The target is NADH-quinone oxidoreductase.

Target sequence: MIITREVKEKLKDKIISWQEHSSKRIYIGISPKDLQSVASLLFKGMGFRFITASGQEMPKGFEIIYHFSIDKTGEIISLRVKLEDKDKPEIDSLAPLIIGAEWIEREMWELLGINFKGHPNLKRLLLAEEWPEGEYPLRHEHDHEHEHSHEDGHKHEDKKRD

Starting binder: GFESVKKEGLELLKQAGKDPEKIYEVYMEAAEYVRKNATRKNLKKFLKVYRSLRPKAIKQFSKQ

Predicted complex (target, then binder):
């Protein structure tokens, strides 16, 4: 059953991609505009636990993955969101909905420069106050020796079209 | 150094289990360590260690 099938049915028109990485790990691609409604369904509607999120710079912009746990079954649902703006990426904050997202969004903002609209307290965690504003250390432009180490392009492109 | 931050962080995450407040505290302590100890030259090494905690925490949730 059951819970995963229900997720697929409830999100049907919002699913851009559905990738079963294993029997317990499912990645769901969605549009950025649908993030808050989908996260609200998973978190509030279905009672899933928010685990964490991570951001990464991609060739055409940025990708954020939000991870939710179905504690009852041990399954993890991961929402994959792509932001196609390399200069000023932005997306609605989940912090008003999910308190656990508050600090994670601050991390992504300070390290990658992703703007989280509506975040109640968007300020630094990891970078010292002296760090220049507008300088984002995990963007590729800050790593002269870092052409392929973190992004591992082929891992994120394993579903490329011909 | 870097390895002790990673080892201590993983141990504290294991003890935190699925408790969001304890997980938050682990990450805040790690972030504070990075903020106080990282320099411009070694920041990315600290960030690698800090961020390496996240995939292992996710995997921990999937083992039930």
């Amino acid at each position: 059953m059951i819970i995963t099938r229900e997720v697929k049915e409830k999100l049907k028109d919002k699913i851009i991609s559905w990738q079963e990485h294993s029997s317990k790990r499912i990645y769901i691609g969605i549009s950025p505009k649908d993030l808050q409604s989908v996260a609200s369904l998973l978190f509030k509607g279905m009672g899933f636990r928010f685990i964490t999120a991570s951001g990464q710079e991609m060739p055409k912009g940025f990708e954020i993955i939000y991870h939710f746990s179905i504690d009852k079954t041990g399954e993890i649902i991961s929402l994959r969101v792509k932001l196609e703006d390399k200069d000023k990426p932005e997306i609605d904050s989940l912090a008003p909905l999910i308190i656990g997202a508050e600090w994670i969004e601050r991390e992504m903002w300070e390290l990658l420069g992703i703007n989280f609209k509506g975040h109640p307290n968007l300020k630094r965690l990891l970078l010292a106050e002296e760090w220049p504003e507008g300088e984002y250390p995990l963007r590729h432009e800050h790593d002269h020796e870092h052409e392929h180490s973190h992004e591992d392009g082929h891992k994120h492109e394993d579903k490329k079209r011909d | 150094g870097f390895e002790s931050v990673k080892k201590e962080g993983l141990e504290l995450l294991k003890q935190a289990g699925k408790d969001p407040e304890k997980i938050y505290e682990v990450y805040m302590e790690a972030a504070e360590y990075v903020r106080k100890n990282a320099t411009r030259k070694n920041l990315k090494k600290f960030l690698k260690v800090y961020r390496s905690l996240r995939p292992k925490a996710i995997k921990q949730f999937s083992k039930q």

All structures and binding effects described here are computer predictions, not measurements.

## Round 1: positions 44 and 54

The mutations are K to L at position 44 and R to N at position 54, in the binder's third helix. K44 contacts target H142 and forms a salt bridge with D143. R54 hydrogen-bonds to target T52 and the A53 backbone, and pairs with E107. Is this likely to strengthen binding?

Prediction: No, it probably weakens it greatly. No reliable pose emerges, and the starting design stays. Lost charge pairing may contribute, but neither mutation can be singled out.

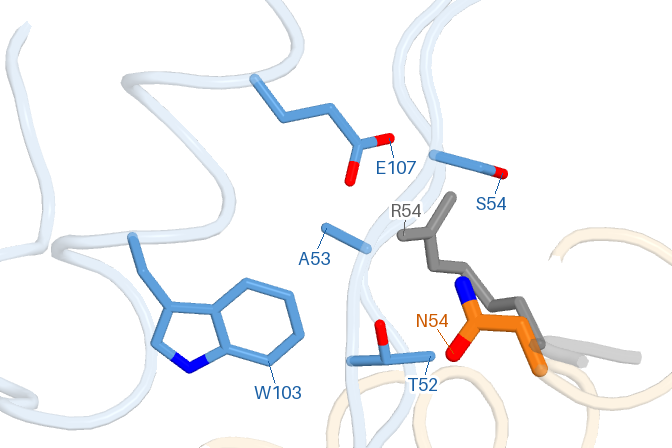
R to N at position 54, overlaid on the earlier pose near target T52, A53 and E107, with the old side chain gray, the new one orange and target residues blue. In every panel, a dashed line is a polar contact in that particular model; the description keeps to bonds found in a majority of the models.

## Round 2: positions 31 and 35

In the second helix, A to F at position 31 accompanies R to H at position 35. A31 touches target L125 and L126, while R35 lies along L126 to A128 and hydrogen-bonds to the L125 backbone. How would you describe the impact on binding?

Prediction: Strongly negative, most likely. The binder cannot be placed with confidence, and the pair is dropped. Phenylalanine may crowd the target loop, or histidine may fall short of its backbone.

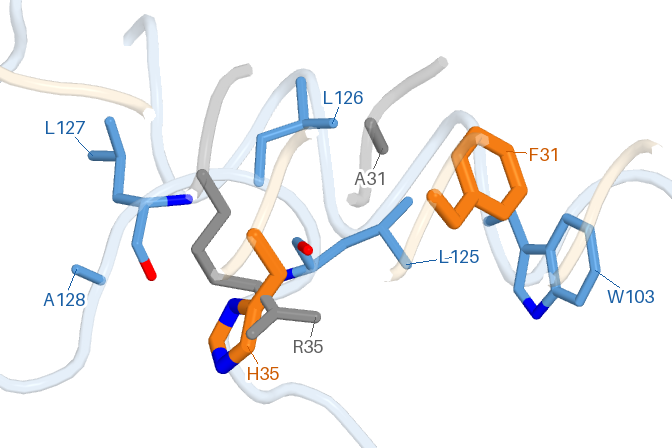
A to F at position 31 and R to H at position 35, beside target L125 to A128.

## Round 3: positions 40 and 51

Next come R to N at position 40 and R to Q at position 51. R40, in a binder loop, rests on target W131 and pairs with E135. R51 touches target L138 and hydrogen-bonds to the G55 backbone. Does binding go up, go down or stay flat?

Prediction: Down, so neither is kept. N40 only grazes target W131, and Q51 only brushes L111 and L138. The shorter, neutral side chains probably lack arginine's reach and charge pairing.

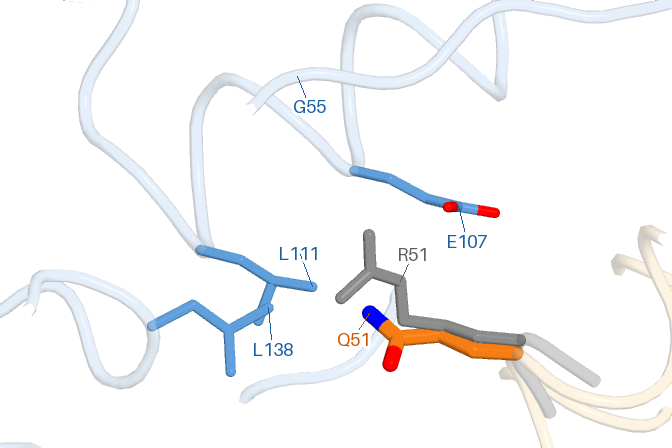
R to Q at position 51, with target G55, E107, L111 and L138.

## Round 4: position 62

S62, near the end of the third helix, touches target I76. Is S to Q at position 62 likely to strengthen binding?

Prediction: No, probably neutral, and serine stays. The pose shifts and Q62 hydrogen-bonds to the backbone of target F50. However, binder I58 leaves target T52 and binder K59 nears the like-charged R49, so gains and losses may cancel.

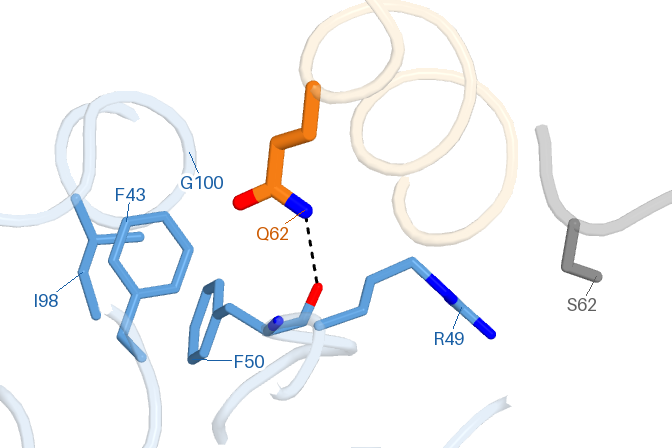
S to Q at position 62 near target R49 and F50, with the old binder overlaid on the new pose.

## Round 5: positions 50 and 58

The third helix takes Y to F at position 50 and I to T at position 58. Y50 contacts target L126 and hydrogen-bonds to E107. I58 lies against target T52 and H67. What impact on binding would you expect?

Prediction: Positive, most likely, and this becomes the working design. In a shifted pose, binder F50 retains target L126, T58 skims I51, and binder P55 settles against I51. Losing a hydroxyl and some bulk may let the helix seat better, though the credit cannot be divided.

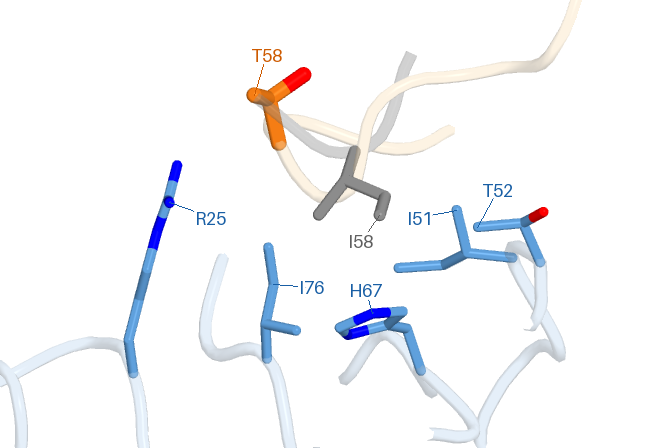
I to T at position 58, with target I51, T52 and H67.

## Round 6: positions 35 and 60

This round combines R to F at position 35 with Q to E at position 60. R35 follows the target's L125 to A128 loop, while Q60 has no lasting target contact. Is binding up, down or flat?

Prediction: Far down, with no trustworthy pose, so both are discarded. Position 35 is the likelier cause, since phenylalanine cannot supply arginine's hydrogen bond to the loop backbone.

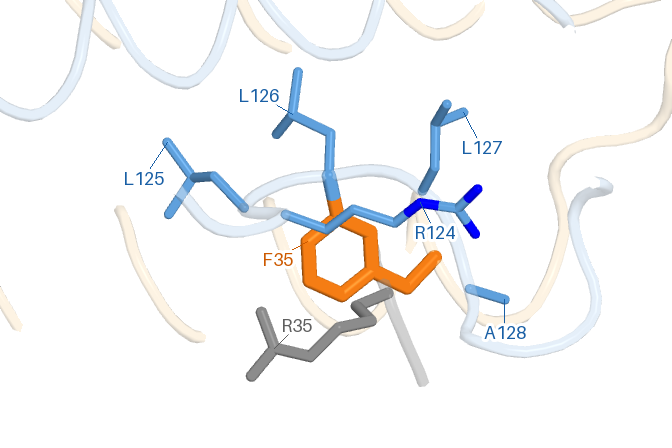
R to F at position 35, beside target R124 to A128.

## Round 7: positions 27 and 51

The mutations are Y to D at position 27 and R to I at position 51. Y27, in the second helix, leans on target W103, and R51 now only brushes E107 and L138. Are they likely to strengthen binding?

Prediction: No, they probably weaken it greatly. No dependable pose is found, and the working design stands. Charged aspartate seems a poor partner for a tryptophan ring, although losing R51 may also matter.

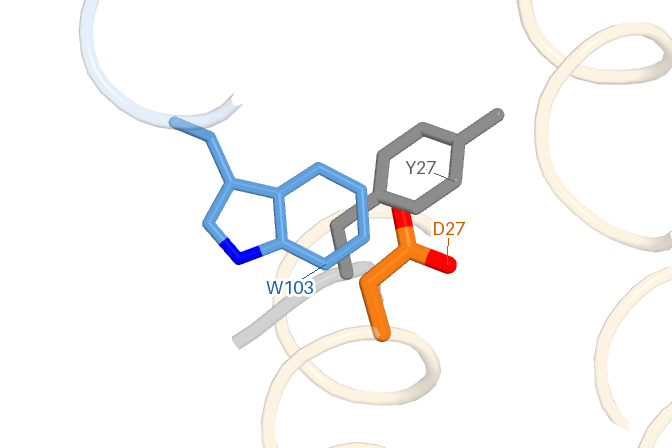
Y to D at position 27, beside target W103.

## Round 8: position 63

K63, at the binder's tip, makes glancing contact with target F43. How would you describe the impact of K to R at position 63?

Prediction: Negligible, most likely, and lysine stays. The pose shifts, but R63 finds no steady partner. A swap that preserves charge probably matters little this far out.

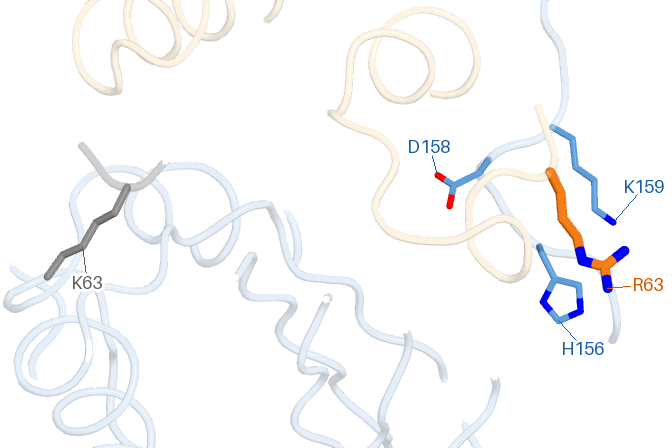
K to R at position 63 with target H156, D158 and K159, the old binder overlaid on the new pose.

## Round 9: positions 28 and 31

The second helix takes M to V at position 28 and A to S at position 31. M28 spans target W103 and L125, and A31 touches L125. Up, down or flat for binding?

Prediction: Sharply down, and the pair is dropped. S31 still meets target L125, but V28 has no stable contact, and binder P55 leaves target I51. Valine may be too short for this hydrophobic patch, and serine too polar.

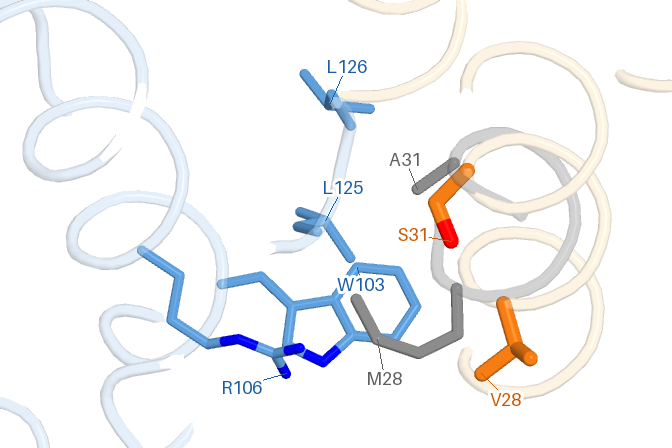
M to V at position 28 and A to S at position 31, near target W103 and L125.

## Round 10: positions 27 and 40

Here Y to L at position 27 joins R to Y at position 40. Y27 contacts target W103, while R40 contacts W131 and pairs with E135. Is stronger binding likely?

Prediction: No, it is probably much weaker, and the working design is unchanged. L27 and Y40 keep their respective tryptophan contacts, but the E135 salt bridge disappears, as does binder P55's contact with target I51. The missing charge is a plausible cause.

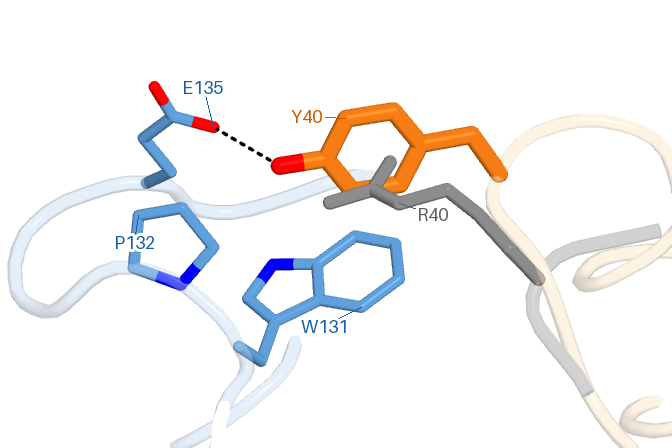
R to Y at position 40, with target W131, P132 and E135.

## Round 11: positions 27 and 61

Now Y to L at position 27 comes with F to L at position 61. Y27 rests on target W103, and F61 has no steady contact in this pose. How would you describe the impact on binding?

Prediction: Negligible, most likely, so neither is adopted. L27 holds target W103, L61 reaches I99 and W103, and binder Y24 hydrogen-bonds to R106, but binder P55 loses I51. Leucine seems tolerated at 27, which points toward position 40 as the trouble in round 10.

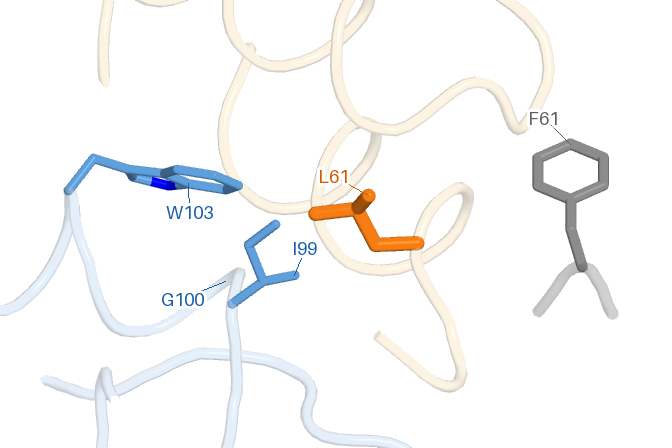
F to L at position 61 near target I99 and W103, with the old binder overlaid on the new pose.

## Round 12: positions 27 and 54

This round pairs Y to L at position 27 with R to N at position 54. Y27 touches target W103. R54 hydrogen-bonds to target T52 and the A53 backbone, touches I104 and pairs with E107. Does binding go up, go down or stay flat?

Prediction: Far up, giving a new working design. N54 keeps target T52 and I104 and hydrogen-bonds to W103. L27 stays against W103, and binder Y24 bonds to R106. Compact asparagine may fit here well enough to outweigh the lost salt bridge. Round 11 suggests L27 is not enough, but N54 is never tested alone.

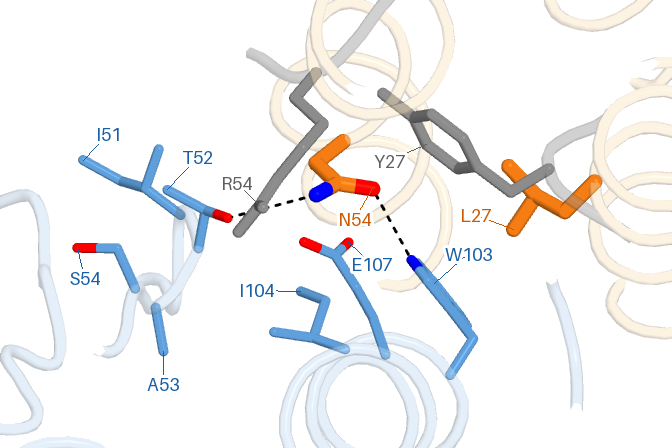
Y to L at position 27 and R to N at position 54, around target T52, W103, I104 and E107.

## Round 13: position 47

L47, in the third helix, sits among target L111, L126 and L138. Is L to V at position 47 likely to strengthen binding?

Prediction: Yes, likely, and V47 enters the working design. It retains only target L111, so the contacts do not explain the gain. A smaller hydrophobic side chain may relieve crowding.

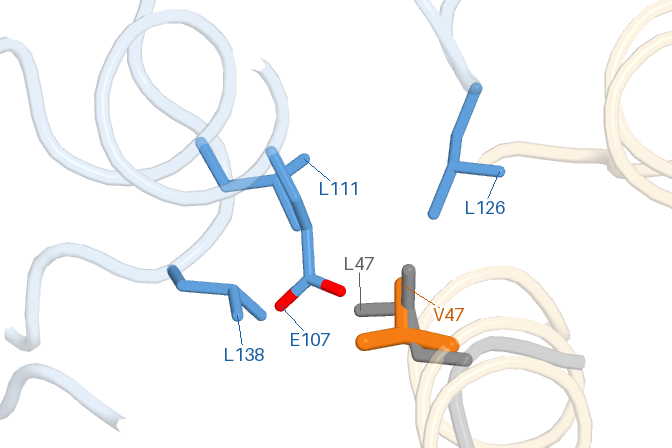
L to V at position 47, among target L111, L126 and L138.

## Round 14: position 62

S62 now lies against target R49. What impact would you expect from S to Q at position 62 in this setting?

Prediction: Negligible, most likely, and serine remains. Q62 touches target F43 as well as R49. As in round 4, extra reach at this edge seems to add little.

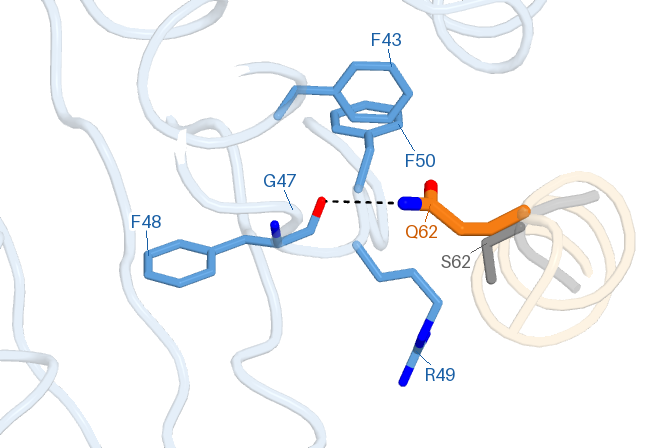
S to Q at position 62, near target F43 and R49.

## Round 15: positions 31 and 61

The mutations are A to M at position 31 and F to V at position 61. A31 touches target L125, and F61 now covers I99 and W103. Is binding up, down or flat?

Prediction: Steeply down, so both are dropped. M31 reaches target L125 and L126, but the pose shifts, V61 loses steady contact, and binder Y24 lets go of E102 and R106. Methionine may displace the helix, or valine may leave the hydrophobic patch uncovered.

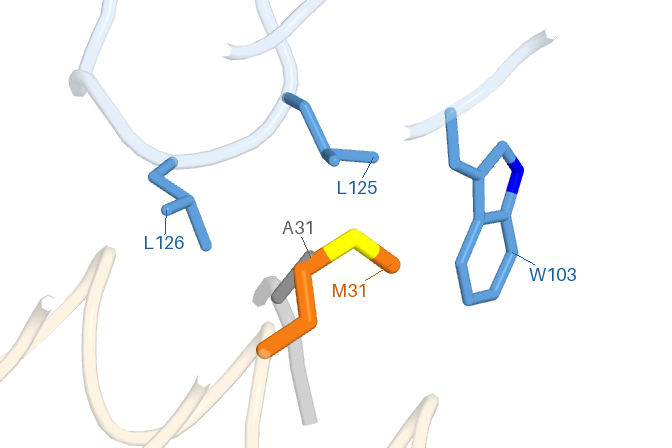
A to M at position 31, with target W103, L125 and L126.

## Round 16: position 55

P55, in the third helix, nestles against target I51. Is P to I at position 55 likely to strengthen binding?

Prediction: No, it probably weakens it, and proline stays. I55 meets target T52 instead, while binder Y24 loses E102 and R106. Proline may shape the helix in a way that supports these distant contacts.

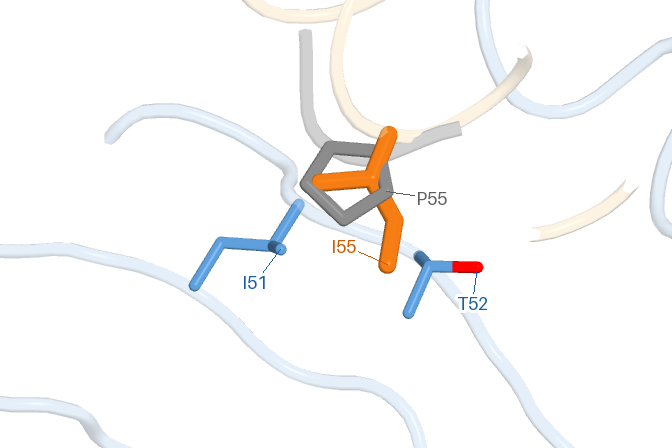
P to I at position 55, beside target I51 and T52.

## Round 17: positions 44 and 54

Here K to L at position 44 accompanies N to R at position 54. K44 touches target L138 and pairs with D143. N54 hydrogen-bonds to target T52 and W103 and touches I104. How would you describe the impact on binding?

Prediction: Strongly negative, most likely, and neither is kept. L44 retains target L138 but loses D143. R54 regains E107, yet binder F50 and A57 leave target W103, and P55 leaves I51. Arginine's bulk may disturb this packing, while leucine at 44, shared with round 1, is also suspect.

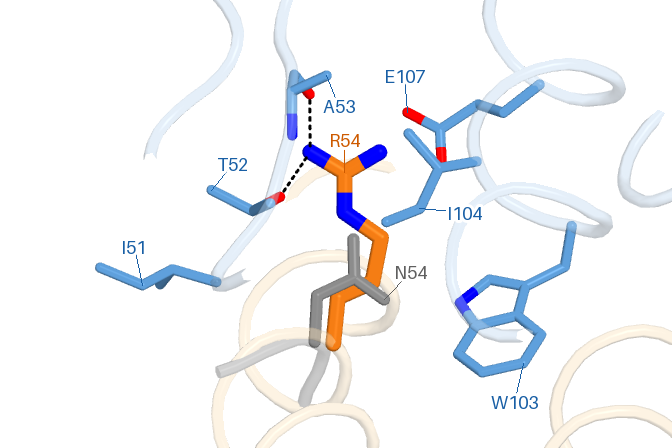
N to R at position 54, among target T52, W103, I104 and E107.

## What the target wants

The best design combines rounds 5, 12 and 13, carrying L27, V47, F50, N54 and T58. It has a confidently modelled interface and is predicted to bind far better than the start.

Final binder: GFESVKKEGLELLKQAGKDPEKIYEVLMEAAEYVRKNATRKNLKKFVKVFRSLNPKATKQFSKQ

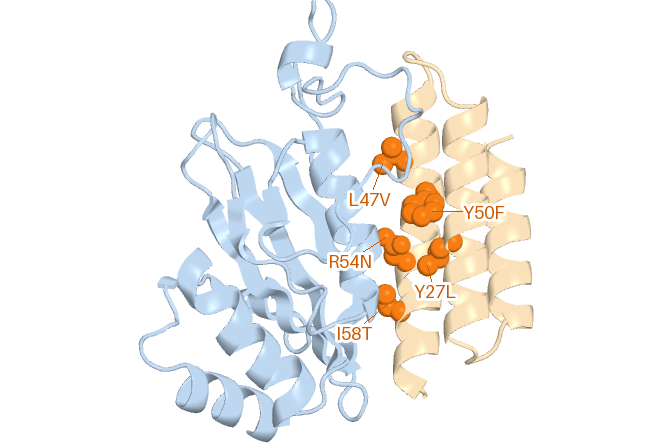
The final complex, with the target pale blue, the binder pale orange and the mutated side chains as orange spheres.

The predictions favor hydrophobic cover around target W103, supplied by binder Y24, L27, F50, A57 and F61, with Y24 also hydrogen-bonding to E102 and R106. Along the target's L125 to A128 loop, they favor keeping long M28, small A31 and the backbone-bonding R35, with V34 and L43 adding nonpolar contact.

The third helix appears to suit compact side chains: V47 against target L111, P55 against I51, N54 bonding to T52 and W103, and T58 bonding to the backbone of target F50 and I51. Positive charges are favored where binder R40, K44 and R51 meet target E135, D143 and E107. Positions 62 and 63 seem indifferent to the swaps tried.

The predictions argue against replacing P55 with isoleucine. Less certainly, because these mutations came in pairs, they discourage removing those positive charges or R35, putting an acid at 27, enlarging 31, or shrinking 28 or 61 to valine.